# Single-residue substitutions in a minibinder against a DUF2958 domain-containing protein

The target is a DUF2958 domain-containing protein from Acidobacteriota, and the sequence shown may be one domain of it.

Target sequence: MSELLPEKLKIALPKISAQDGSKNPTVFAVFQFPLSGWIWFVTEADSYEDDICFFGYVVGLEREWGYFCLSELESVDIEGVRVRRDVDHVQRPLSECLQKYGLVEN

Starting minibinder, the first baseline: MKIKDVIKEAMKIFSEGKNPEEYYEKSFEGLKFVLEELGINDPKLIKSLIDFLESKRKFVDRPSSSKQALYLVLSYIEKKLEQ

Modelled complex:
Amino acid sequence: MSELLPEKLKIALPKISAQDGSKNPTVFAVFQFPLSGWIWFVTEADSYEDDICFFGYVVGLEREWGYFCLSELESVDIEGVRVRRDVDHVQRPLSECLQKYGLVEN
Amino acid sequence: MKIKDVIKEAMKIFSEGKNPEEYYEKSFEGLKFVLEELGINDPKLIKSLIDFLESKRKFVDRPSSSKQALYLVLSYIEKKLEQ
Repeated sequence: MSELLPEKLKIALPKISAQDGSKNPTVFAVFQFPLSGWIWFVTEADSYEDDICFFGYVVGLEREWGYFCLSELESVDIEGVRVRRDVDHVQRPLSECLQKYGLVEN
Repeated sequence: MKIKDVIKEAMKIFSEGKNPEEYYEKSFEGLKFVLEELGINDPKLIKSLIDFLESKRKFVDRPSSSKQALYLVLSYIEKKLEQ
């Protein structure tokens, strides 16, 4: 069982496209790569082959909506530094997540 | 030259790829460019970054895998240099 995707989160995540009409979708999980400021705001997930594919808002060198799979995140290891899940995250709209992390742009 | 400008130039090198295999190969060229421009010579760090990019070969056919891998490496370098 992945540390990034505990069973309660897997059950809670809506299927991909479930929030397509929302301008401010609910974020169910936040993944971070420590020391780089790279953050994944996860809004949806679905099974894909033997993997889980997420959809979300990704903030790194650029900001973009996109897909990323669990196995891709789990494979991240740079000098022993790995992607982690914010265990204190509470489901909330993307706008509130951006404000909390200091990512609101003017 | 600022670190962010060096990173942007590396992503231009990456964007010269035309298919997933070329994007994978260009990610190494982009990393090499950044290492040379910033004068990074730490062999343990360089090996870790190269090993990470190599580990993404099995995901080359996944959406954005090589681009995100390069971005991760470059943002990691940026943060290490700012400390």

Every structure, contact and effect on binding described here comes from computation; none has been measured in the laboratory.

1. The first step puts glutamate in place of Tyr71, in the binder's helix 4, and the modelled interaction gets much stronger. In the starting design, Tyr71 packs against Trp38 and Leu61 of the target. Glutamate keeps both of these contacts, but it also brings its negative charge close to the target's Glu64, which should be mildly unfavorable. The contacts therefore don't explain the gain, least of all its size. Glu71 is carried forward into the new baseline.

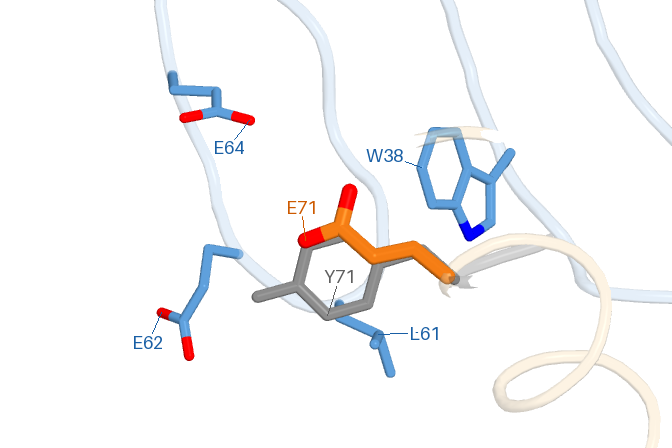
Close-up of glutamate in place of Tyr71, with the old side chain in gray, the new one in orange, and the target's Trp38, Leu61, Glu62 and Glu64 in blue. Here and below, any dashes link polar atoms that lie close in one sampled model; the description keeps to bonds found in a majority of the models.

2. Next comes glutamine in place of Glu71, at the same position in helix 4. The modelled interaction stays about the same, so the baseline keeps glutamate. Glutamine is nearly the same size as glutamate but carries no charge. It packs on the target's Trp38 and Leu61 just as glutamate does, and the like-charge approach to the target's Glu64 disappears. Since removing that charge changes little, the repulsion probably costs little here.

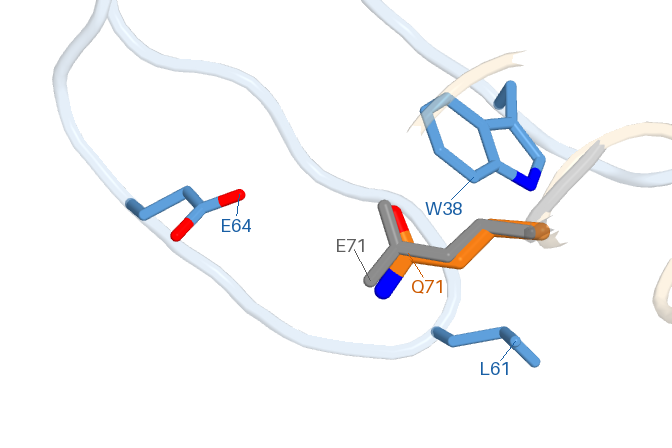
Close-up of glutamine in place of Glu71, with the target's Trp38, Leu61 and Glu64.

3. With arginine in place of Phe52, in the binder's helix 3, the modelled interaction gets much weaker, and the baseline stands. Phe52 packs on the target's Val76 and Ile78. Arginine still touches both and adds a hydrogen bond to the target's Ser75. Nearby, however, the binder's Lys56 loses its hydrogen bonds to Ser75 and to the backbone of Glu72, and the binder's Phe59 no longer packs on Ser75. The likely reason for the drop is that a charged side chain is a poor substitute for an aromatic ring against two nonpolar residues.

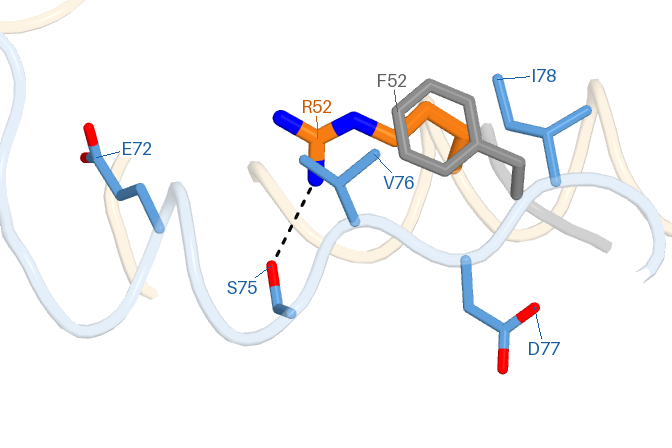
Close-up of arginine in place of Phe52, with the target's Glu72, Ser75, Val76, Asp77 and Ile78.

4. The same position is tried with isoleucine in place of Phe52. The modelled interaction gets weaker, though the drop is smaller than with arginine, and phenylalanine stays in the baseline. Isoleucine is nonpolar and still packs on the target's Val76 and Ile78, so the character of the contact is preserved. Its smaller side chain probably covers less of that nonpolar surface than the ring does. The surroundings shift as well: the binder's Lys56 exchanges its two hydrogen bonds for a salt bridge with the target's Glu72, Ser55 gains a hydrogen bond to Ser75, Leu49 reaches Ile78, and Ile7 loses its contact with Leu61.

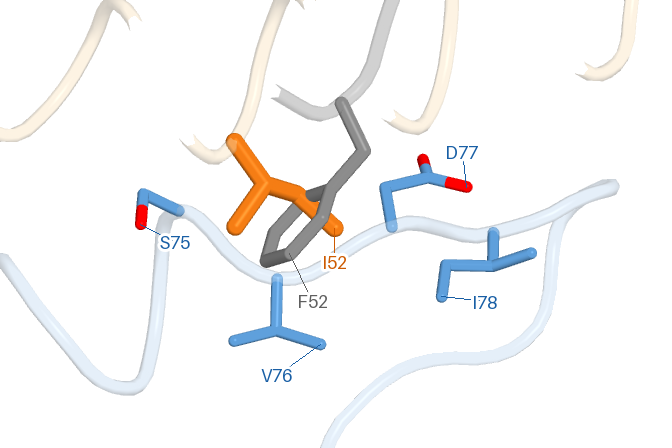
Close-up of isoleucine in place of Phe52, with the target's Ser75, Val76, Asp77 and Ile78.

5. Phenylalanine in place of Tyr76, in helix 4, makes the modelled interaction weaker, and the baseline is unchanged. This substitution removes a single hydroxyl group and keeps the ring. In the baseline, Tyr76 packs on the target's Leu35, Ile78 and Glu79 and also forms a hydrogen bond to Glu79. Phenylalanine packs on Phe33, Ile78 and Glu79, but it has no hydroxyl with which to make that bond. Losing the polar contact is the likeliest reason for the decline.

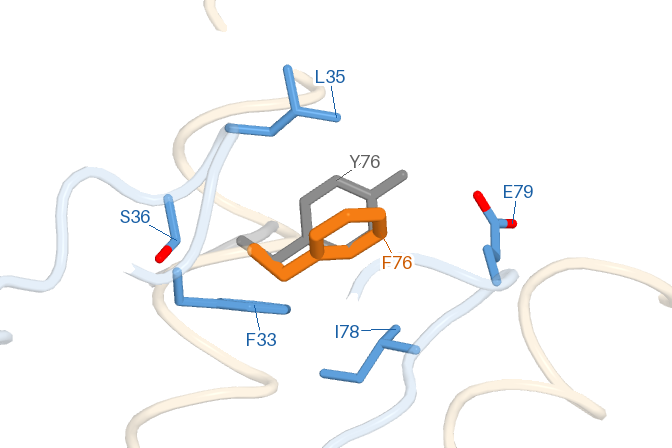
Close-up of phenylalanine in place of Tyr76, with the target's Phe33, Leu35, Ser36, Ile78 and Glu79.

6. Tryptophan in place of Leu72, also in helix 4, leaves the modelled interaction much weaker, so leucine remains. Leu72 sits among the aromatic residues of the target, packing on Phe33, Trp38 and Trp40. Tryptophan keeps all three contacts and adds Val76, while the binder's Phe59 loses its contact with the target's Ser75. On contacts alone, such a large drop would not be expected. One plausible inference is that the site has little room for a side chain so much bulkier than leucine.

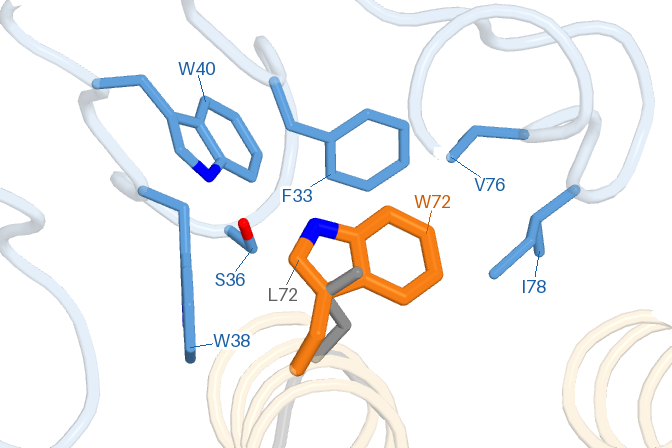
Close-up of tryptophan in place of Leu72, with the target's Phe33, Ser36, Trp38, Trp40, Val76 and Ile78.

7. Position 71 returns with tryptophan in place of Glu71, and the modelled interaction becomes much weaker; glutamate is retained. Glutamate packs on the target's Trp38 and Leu61 with its charge near Glu64. Tryptophan holds on to Trp38 and Leu61 and spreads over Glu62 and Glu64 too. Elsewhere, the binder's Arg62 gains a contact with Cys69 and Lys79 loses one with Ser36. More contact does not mean better predicted binding here, perhaps because a large, mostly nonpolar ring system gains little from lying against two acidic residues.

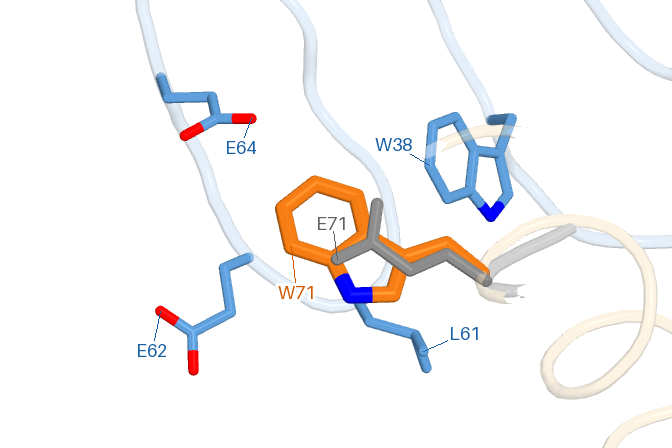
Close-up of tryptophan in place of Glu71, with the target's Trp38, Leu61, Glu62 and Glu64.

8. Tyrosine in place of Lys79, toward the end of helix 4, makes the modelled interaction stronger. Lys79 packs on the target's Ser36, whereas the new tyrosine packs on Leu35 instead. An aromatic ring is a more natural partner for a leucine than a charged lysine is, which may account for the improvement. The baseline now carries Tyr79 along with Glu71.

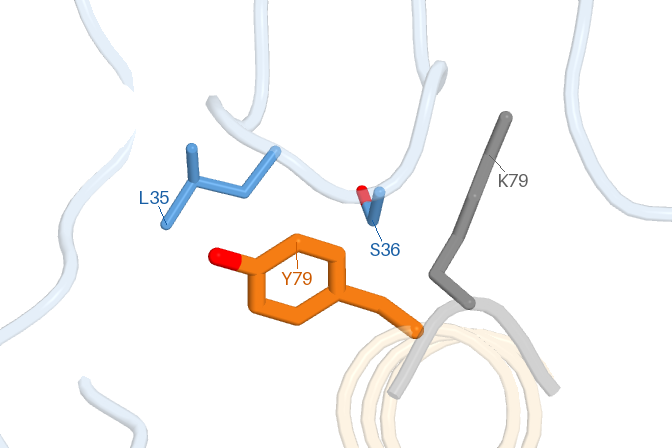
Close-up of tyrosine in place of Lys79, with the target's Leu35 and Ser36.

9. Alanine in place of Ser65, at the start of helix 4, produces about the same modelled interaction, and the baseline is kept. Ser65 makes only marginal contact with the target's Glu72; alanine packs on it a little more closely. Around it, the binder's Leu72 trades Trp40 for Val76, Phe59 loses Ser75, and Arg62 no longer packs on Glu72. These small changes seem to amount to nothing decisive, as might be expected for a minor change at a residue with so little contact.

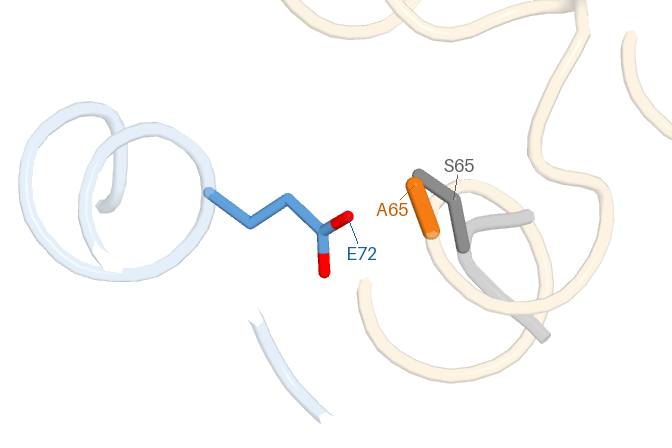
Close-up of alanine in place of Ser65, with the target's Glu72.

10. Alanine in place of Ser15, in helix 1, likewise leaves the modelled interaction about the same, and serine stays. Neither side chain makes a lasting contact with the target. The substitution exchanges a small polar residue for a small nonpolar one away from the interface, so the absence of a clear effect is unsurprising.

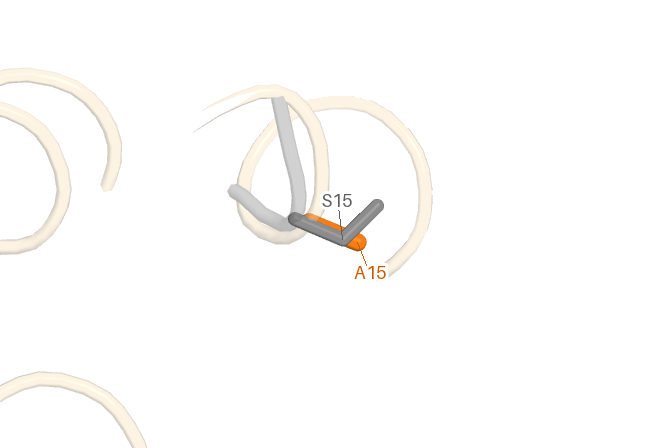
Close-up of alanine in place of Ser15, with no target residue close enough to be drawn.

11. For arginine in place of Lys67, in helix 4, the modelled interaction is again about the same, and the baseline keeps lysine. Lys67 forms a salt bridge with the target's Glu64, and arginine forms one with the same residue. The only other recorded difference is that the binder's Gln68 stops packing on Trp38. Both side chains are positively charged, so it makes sense that either can serve opposite this glutamate.

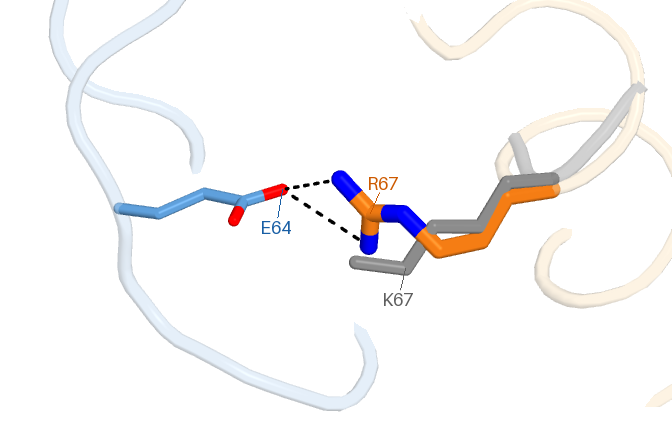
Close-up of arginine in place of Lys67, with the target's Glu64.

12. Glutamine in place of Lys56, in helix 3, gives a stronger modelled interaction. Lys56 makes two hydrogen bonds, one to the backbone of the target's Glu72 and one to Ser75; glutamine keeps only the second. Farther along the interface, the binder's Gln68 gains a hydrogen bond to Trp40 and Leu72 gains packing on Val76. Those gains may contribute, but they lie away from the substituted residue, and the contacts don't show clearly why glutamine does better. Gln56 joins Glu71 and Tyr79 in the baseline.

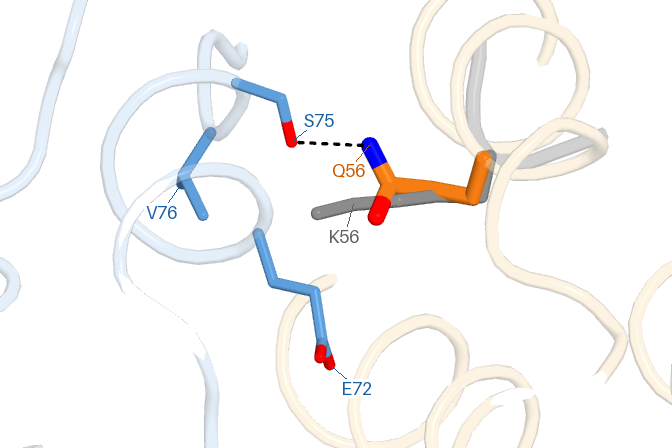
Close-up of glutamine in place of Lys56, with the target's Glu72, Ser75 and Val76.

13. Arginine in place of Glu71 reverses the charge at that position in helix 4, and the modelled interaction gets weaker, so glutamate stays. On paper the exchange looks favorable: arginine still packs on the target's Trp38 and Leu61, and the like-charge approach to Glu64 becomes a salt bridge. Pro63 of the binder also gains contact with Tyr67, and Ser75 of the binder with Trp38. Against this, the binder's Arg62 loses its salt bridge with the target's Glu72, which may offset the new one.

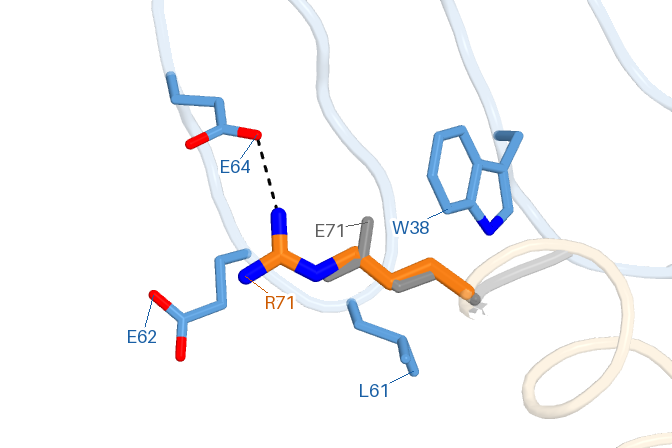
Close-up of arginine in place of Glu71, with the target's Trp38, Leu61, Glu62 and Glu64.

14. Leucine in place of Lys44, in helix 3, changes the modelled interaction hardly at all, and lysine is kept. Lys44 only brushes the target's Glu79, and leucine has no steady contact with the target. With so little to lose at this position, a small effect is reasonable even though the substitution removes a positive charge.

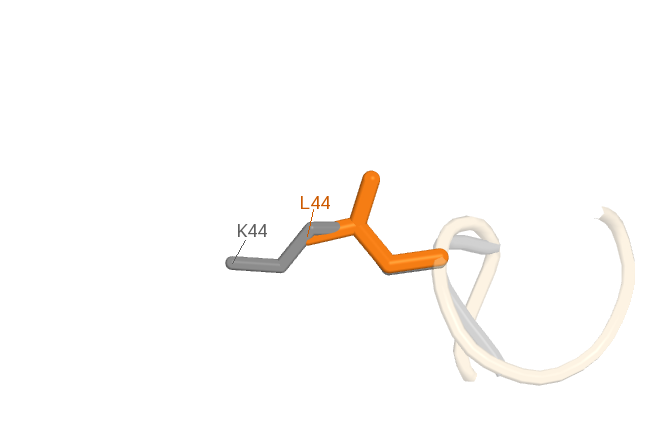
Close-up of leucine in place of Lys44, with no target residue close enough to be drawn.

15. Leucine in place of Tyr76, in helix 4, makes the modelled interaction weaker, and tyrosine holds its place. Tyr76 now packs on the target's Phe33, Ile78, Glu79 and Val81 and keeps its hydrogen bond to Glu79. Leucine packs on Phe33, Leu35 and Ile78, giving up Val81 and everything involving Glu79. In addition, the binder's Gln68 loses its packing on Trp38 and its hydrogen bond to Trp40, while Arg62 loses Cys69. As with phenylalanine here, the missing hydroxyl is a likely part of the cost.

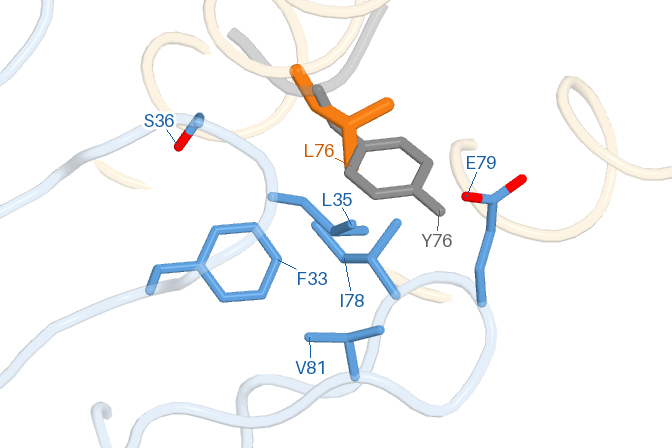
Close-up of leucine in place of Tyr76, with the target's Phe33, Leu35, Ser36, Ile78, Glu79 and Val81.

16. When lysine takes the place of Ser75, in helix 4 of the binder, the modelled interaction gets weaker and the baseline stays as it is. The binder's Ser75 forms a hydrogen bond to the target's Trp38. Lysine loses that bond and instead packs on Ser36, Trp38 and Leu61, while the binder's Met11 gains a contact with Leu61. The extra packing does not appear to make up for the lost hydrogen bond, possibly because a charged side chain gains little beside nonpolar neighbors.

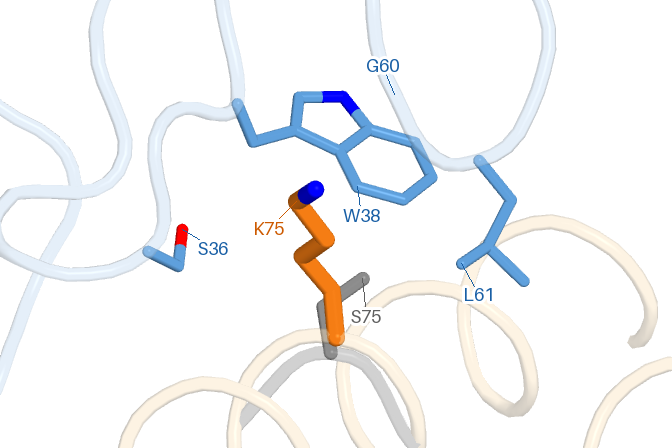
Close-up of lysine in place of the binder's Ser75, with the target's Ser36, Trp38, Gly60 and Leu61.

17. Tyrosine in place of Leu45, in helix 3, leaves the modelled interaction about the same, and leucine remains. Both side chains pack on the target's Glu79. Elsewhere the binder's Val73 gains contact with Ile78, while Ser48 gives up its own contact with Glu79. With the main contact retained and only small exchanges around it, the contacts offer no reason to expect a clear difference.

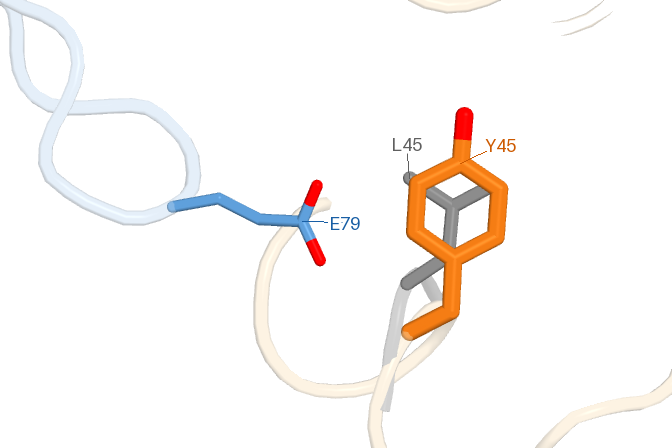
Close-up of tyrosine in place of Leu45, with the target's Glu79.

The best design overall is therefore the baseline from step 12, which combines glutamate at 71, tyrosine at 79 and glutamine at 56. Its modelled interaction is much stronger than that of the starting design.

Final design: MKIKDVIKEAMKIFSEGKNPEEYYEKSFEGLKFVLEELGINDPKLIKSLIDFLESQRKFVDRPSSSKQALELVLSYIEYKLEQ

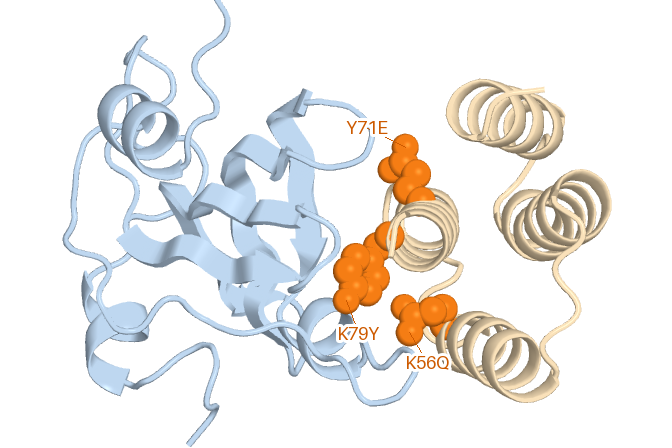
The whole final complex, with the target in pale blue, the binder in pale orange, and the side chains that differ from the start as orange spheres.

Taken together, the predictions favor a binder that meets this target mainly through helices 3 and 4, matching nonpolar side chains to its nonpolar surface and placing polar groups where they find partners. Position 52 favors phenylalanine against the target's Val76 and Ile78; isoleucine is predicted to be weaker and arginine much weaker. Position 72, facing Phe33, Trp38 and Trp40, favors leucine over the bulkier tryptophan. Position 76 favors tyrosine, which combines packing with a hydrogen bond to Glu79; neither phenylalanine nor leucine replaces it in the models.

Position 71 favors glutamate or glutamine over tyrosine, tryptophan or arginine, although the contacts don't fully explain why. Tyrosine does better than lysine at 79, near Leu35, and glutamine better than lysine at 56, near Ser75, each on the evidence of one comparison. Serine at 75, bonded to Trp38, is preferred to lysine. A positive charge at 67 suits the target's Glu64, with lysine and arginine about equal. Positions 15, 44, 45 and 65 tolerate the substitutions tried, so they appear to offer less leverage.

What to avoid, by the same predictions, is a charged side chain in place of the ring at 52, extra bulk at 71 or 72, and the loss of a well-placed hydroxyl at 76. Counting contacts is also a poor guide: tryptophan at 71 and at 72 touches more of the target, yet both are predicted to bind much more weakly.